Nanobody variants against a PFL_4709 family protein

An aspartate at the start of a strand marks this site, offering a binder both its negative charge and its backbone. It belongs to the target, a PFL_4709 family integrating conjugative element protein from Comamonadaceae. All structures and binding effects here, however reasonable, are computed rather than measured.

Target sequence: MNSFHRRALVSFALLPALIVARQVRAQAAAPILLFKVVSPRDDVVVGIEAAQLGAGATPPVQRLAAMLADKGQLTLWQYASQHGEGGALVQAPLRQVVVFRNELLRIEPYTTPLAIKAPGAAK

Starting nanobody: EVQLVESGGGLVKPGGSLRLSCAASGFTFSDYILAWFRQAPGKEREFVSKIDRDGSTWYADSVKGRFTISRDNAKNSLYLQMNSLRAEDTAVYYCARGIRSEGGNNDIWGQGTLVTVSS

Backbone model:
Amino acid sequence: MNSFHRRALVSFALLPALIVARQVRAQAAAPILLFKVVSPRDDVVVGIEAAQLGAGATPPVQRLAAMLADKGQLTLWQYASQHGEGGALVQAPLRQVVVFRNELLRIEPYTTPLAIKAPGAAK
Amino acid sequence: EVQLVESGGGLVKPGGSLRLSCAASGFTFSDYILAWFRQAPGKEREFVSKIDRDGSTWYADSVKGRFTISRDNAKNSLYLQMNSLRAEDTAVYYCARGIRSEGGNNDIWGQGTLVTVSS
Repeated sequence: MNSFHRRALVSFALLPALIVARQVRAQAAAPILLFKVVSPRDDVVVGIEAAQLGAGATPPVQRLAAMLADKGQLTLWQYASQHGEGGALVQAPLRQVVVFRNELLRIEPYTTPLAIKAPGAAK
Repeated sequence: EVQLVESGGGLVKPGGSLRLSCAASGFTFSDYILAWFRQAPGKEREFVSKIDRDGSTWYADSVKGRFTISRDNAKNSLYLQMNSLRAEDTAVYYCARGIRSEGGNNDIWGQGTLVTVSS
């Protein structure tokens, strides 16, 4: 079933002015929210795009906890303090981790005075 | 109730020495990595040194050989001995508690103590 029928369509008629707005480069990373995941032995800081938490009146931390409860597990970026290109210390993605729903696990908001980098910008 | 309180900052001449202290309260001090950061006027906060629970230490290249971090778990205190001070060491110095894992994340910060190195 590997079917995808990308026959080379002559789609010149679909070349409106909107294609000119196709900027491969302009977009900054979406806002990243950080959270501390507390387990009996370890704490881990994780990040997620605010848009992935959806909208609503409930605090973002409660929406993340609800996502974890609903899905049973989430793959998130672990964030760590790292030196950026200019030498400044930032919070940047370290590696992806899987967080499993667990009765002994708690999620808290995490704040930091350091700049927060999006996953696509990290080296 | 969780607090970190720095002290020992002041004015010192280039080449001089100063010792900073950080008193911790409200948590089990020995369970945590502790660190010093600093922020010079108009600059972003930068890492200075950290000390793990087992006494292992790390230093920023700019202070290695001149600064010594230590901890006294019985007194819930973190220290930074600063020798051979230079003008570029002028900053507000912050004590910080690391989370209970690797990664260098800090979740509690002190209010800072000012160190000025000037003739």

Numbering is sequential along each chain. The aspartate is target D43, and the nanobody's CDR3 loop lies against it, while framework residues touch target L89 and P113. Every replacement is in the nanobody. Each mutant is compared with the baseline, the best design so far.

The first mutant is N105→D + D107→L, both in CDR3. N105 rests on target V45 and hydrogen-bonds to target Q91 and the Y79 backbone, while D107 pairs with target K36 near the like-charged D43. It scores far below the baseline, with no reliable placement on the target. Losing either an amide donor or a salt bridge could be responsible.

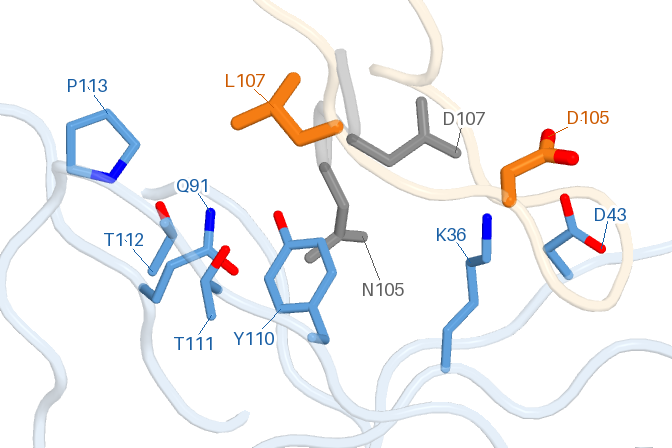
N105→D + D107→L laid onto the earlier pose, with old side chains gray, new ones orange and target residues, including K36, D43 and Q91, blue. In every panel, a dashed line is a polar contact in that particular model; only those that persist from model to model count as bonds in the text.

R100→H + N105→F replaces the same asparagine and a CDR3 arginine that forms a salt bridge with target D43 and hydrogen-bonds to the backbone of target S39 and P40. The pair is predicted to be very harmful, and the complex is uncertain. Histidine probably lacks arginine's reach and charge, and phenylalanine cannot supply the amide's hydrogen bonds.

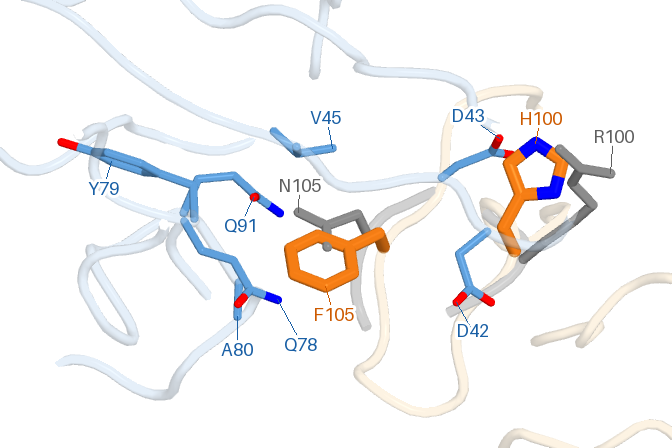
R100→H + N105→F on the earlier pose, with target D43, V45, Y79 and Q91.

In N105→H + N106→T, the second replacement falls on a CDR3 residue whose backbone hydrogen-bonds to target Y110. This mutant scores far below the baseline and has no dependable pose. A ring may fit poorly at 105, though threonine could also distort the loop.

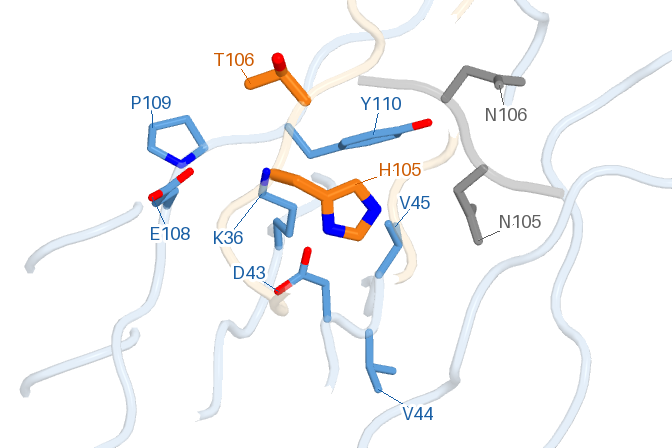
N105→H + N106→T on the earlier pose, with target V45 and Y110.

R100→K + S101→G changes the arginine at target D43 and the adjacent serine, which hydrogen-bonds to that aspartate's backbone. It scores above the baseline and takes its place. K100 makes a backbone-to-backbone hydrogen bond with target D43, and G101 only grazes target D42 and D43. These sparser contacts do not explain the gain; perhaps glycine lets the loop turn more easily.

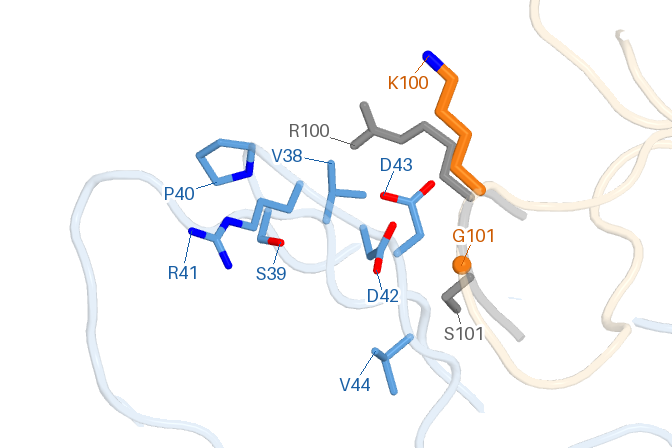
R100→K + S101→G beside target S39, P40, D42 and D43.

G103→L adds a side chain where the CDR3 backbone hydrogen-bonds to the backbone of target S81. The replacement is predicted to be very harmful, and no trustworthy pose emerges. This close approach probably depends on glycine's small size or flexibility.

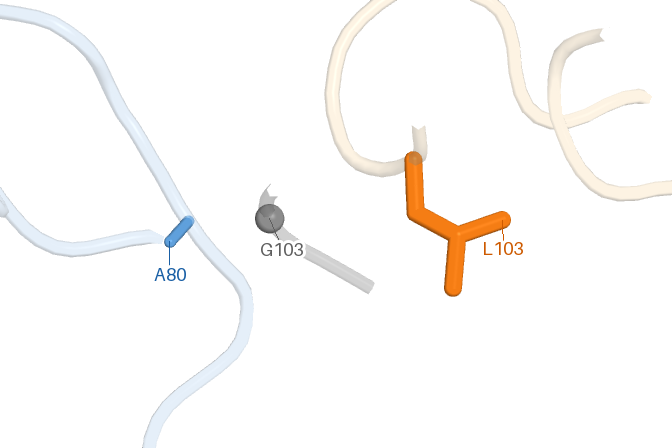
G103→L on the earlier pose, with target A80.

D107→E lengthens the acid paired with target K36 by one methylene. It is predicted to be helpful and joins the baseline. E107 keeps the salt bridge, although it lies near target D43, and the pose shifts. Nanobody F37 moves from target L89 to L114, nanobody F47 takes over at L89, and nanobody W58 meets target H83. Nanobody E44 leaves target A88, and nanobody R97 no longer sits near the like-charged target K36. The extra reach may allow this better seating without breaking the charge pair.

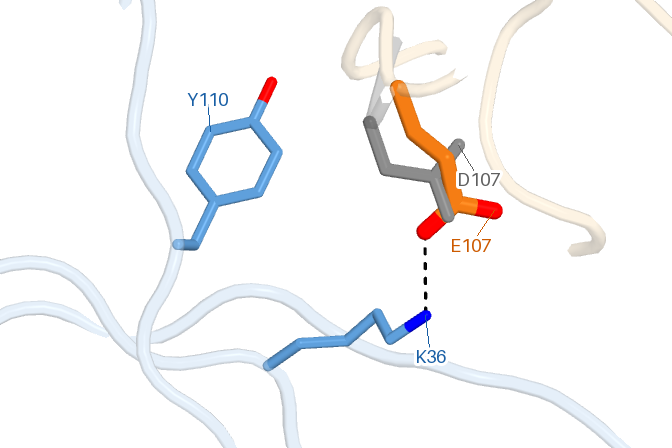
D107→E with target K36 and Y110.

W58→S removes the CDR2 ring that now lies against target H83. The mutant scores far below the baseline and cannot be placed with confidence. Serine is presumably too small to cover the histidine.

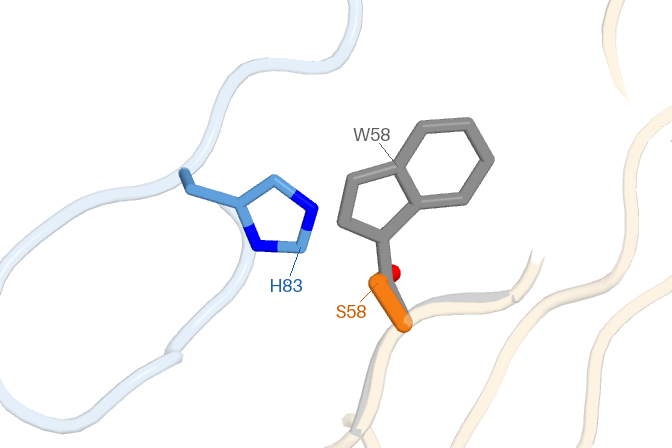
W58→S on the earlier pose, with target H83.

E102→D shortens a CDR3 acid that touches target L94 and forms a salt bridge with target R95. It is predicted to do considerable harm. D102 holds no lasting target contact, although K100 now leans on target D42 and D43, and E107 is no longer near the latter. Aspartate appears too short to reach the target arginine.

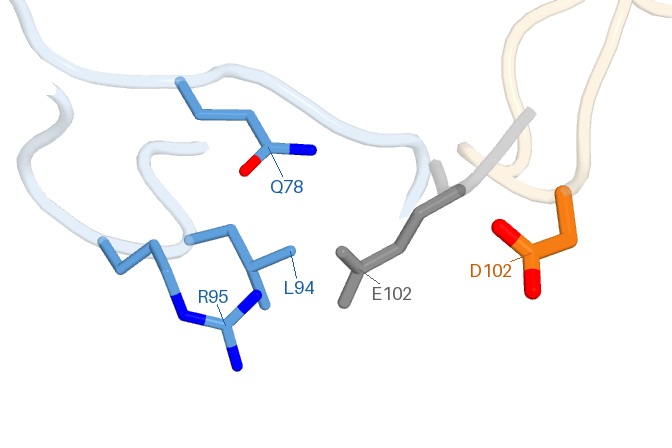
E102→D with target Q78, L94 and R95.

K100→G strips the side chain from a residue that binds target D43 through its backbone. The result falls far below the baseline, with no reliable pose. Glycine could make the same bond, so the cause may be a looser loop or the lost positive charge.

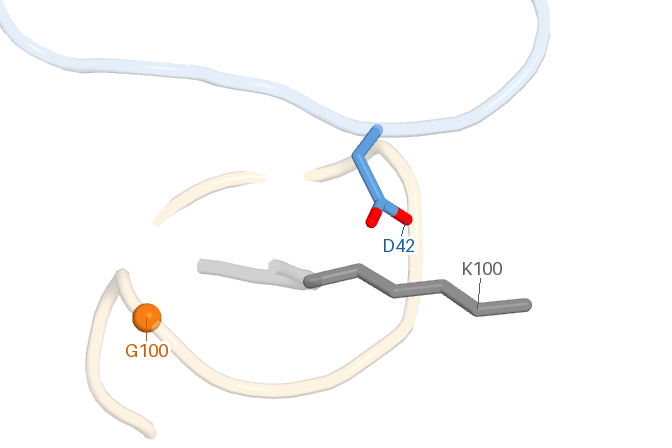
K100→G on the earlier pose, with target D42.

K100→L puts a bulky, neutral side chain at that same backbone contact. This is predicted to be very harmful too, leaving the placement unresolved. Bulk alone seems insufficient, which suggests that a positive charge matters beside target D42 and D43.

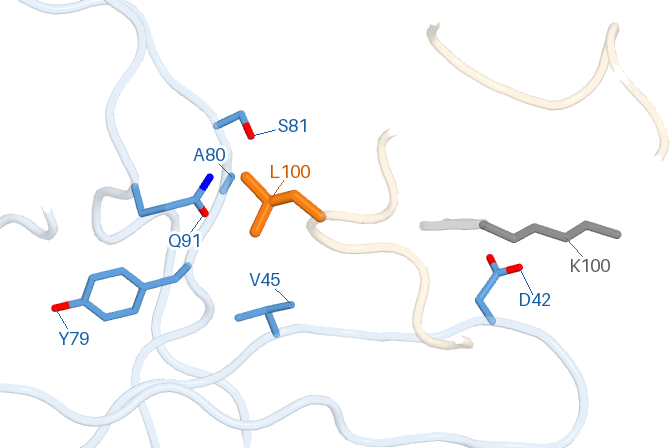
K100→L on the earlier pose, with target D42, V45 and Y79.

Y59→R + N105→M alters a CDR2 tyrosine that just brushes target G87, and the asparagine that bonds to target Y79 and Q91 while resting on V45 and now Y110. It scores far below the baseline, without a convincing complex. Methionine's lack of an amide is a likely cause, but the added arginine may contribute.

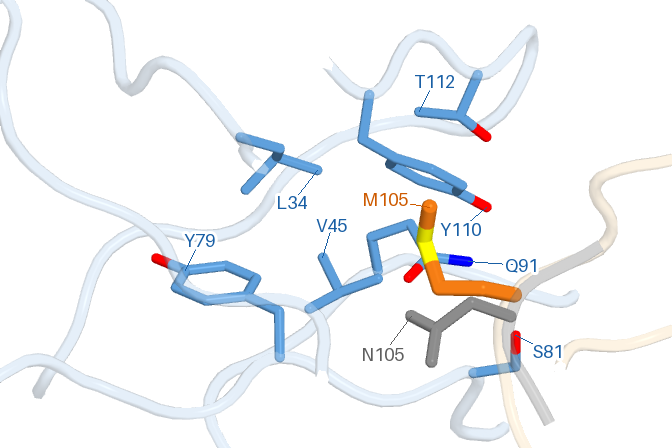
N105→M on the earlier pose, with target V45, Y79, Q91 and Y110.

W58→L + G101→I replaces the ring on target H83 and the glycine skimming target D42 and D43. Predicted harm is large, and the pose is uncertain. Leucine may cover the histidine poorly, or branched isoleucine may restrict the loop.

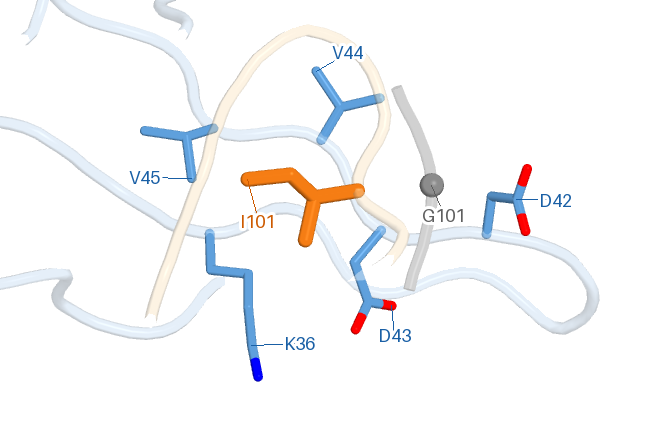
G101→I on the earlier pose, with target D42, D43 and V44.

K100→R + N106→I changes two residues whose backbones hydrogen-bond to target D43 and Y110, respectively. The mutant scores above the baseline, and both replacements are carried forward. The backbone bonds persist. R100 adds a salt bridge with target D43, lies along target R41 and hydrogen-bonds to the backbone of target S39 and R41, while nanobody F47 gains contact with target A88. Arginine's broad, donor-rich tip plausibly suits this loop, but its share cannot be separated from isoleucine's.

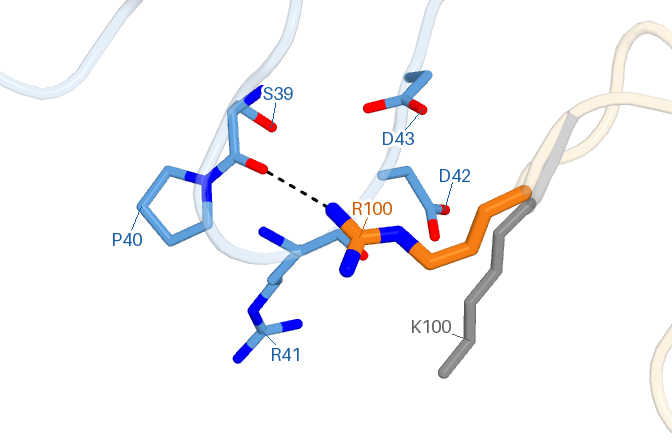
K100→R with target S39, R41 and D43.

E102→D + I106→L shortens the acid paired with target R95 and moves the branch point of the residue whose backbone bonds to target Y110. It scores far below the baseline and yields no dependable placement. The shorter acid, already harmful alone, may be explanation enough, so leucine's effect is unknown.

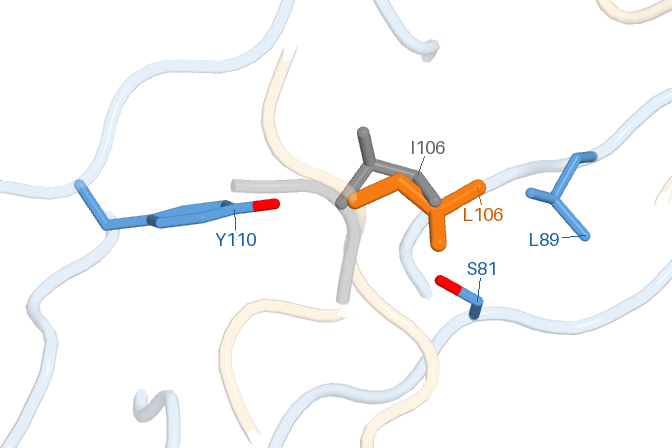
I106→L on the earlier pose, with target S81, L89 and Y110.

R100→K + N105→V exchanges the arginine spanning target S39, R41 and D43, and the asparagine bonded to target Y79 and Q91. The combination is predicted to be very harmful, with no credible pose. Lysine was tolerated earlier, so suspicion falls mainly on valine, whose side chain cannot hydrogen-bond.

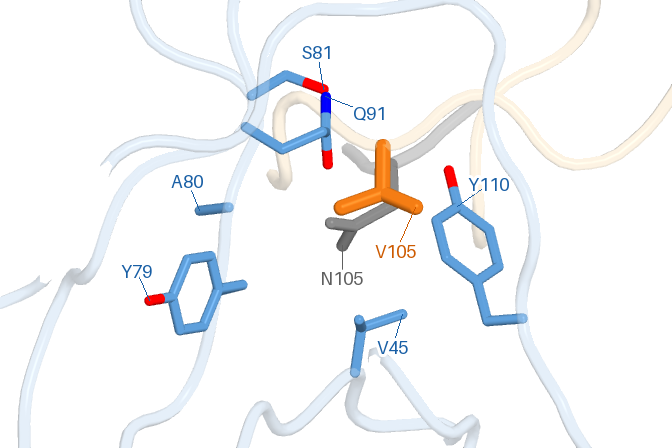
N105→V on the earlier pose, with target V45, Y79, Q91 and Y110.

The best design overall is the K100→R + N106→I mutant, which differs from the start by S101→G + N106→I + D107→E. It scores far above the start, and its interface is predicted with confidence.

Final sequence: EVQLVESGGGLVKPGGSLRLSCAASGFTFSDYILAWFRQAPGKEREFVSKIDRDGSTWYADSVKGRFTISRDNAKNSLYLQMNSLRAEDTAVYYCARGIRGEGGNIEIWGQGTLVTVSS

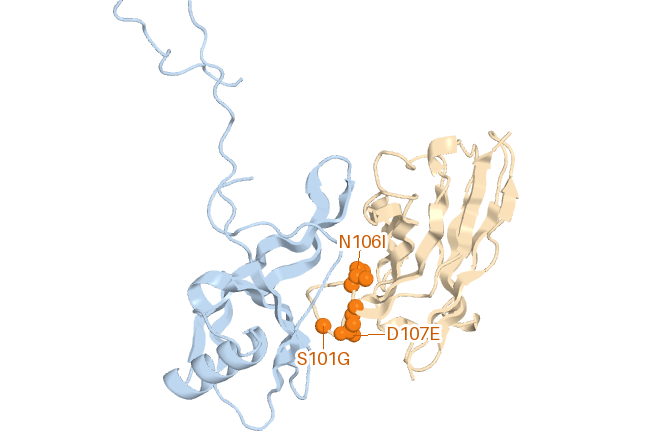
The final complex, with the target pale blue, the nanobody pale orange and side chains that differ from the start as orange spheres.

Against this target, the predictions favor a CDR3 that combines backbone hydrogen bonds with long charged side chains: a positive residue at 100 beside target D43, arginine in the best design, and glutamates at 102 and 107 for target R95 and K36. They favor glycine at 103 against target S81 and, apparently, asparagine at 105 for target Y79 and Q91. Every mutant lacking that asparagine scores far lower, though each carries a second replacement. Nanobody G101 and I106 belong to helpful pairs, but neither is tested alone.

Outside CDR3, the favored pose sets nanobody W58 and F47 against target H83, which also hydrogen-bonds to nanobody K50. Nanobody F37, R45 and W109 cover target P113 and L114, and the backbone of nanobody D61 bonds to target G86. The predictions argue against shorter acids at 102 and 107, a neutral residue at 100, bulk at 103, a small side chain at 58 and, more tentatively, giving up the amide at 105.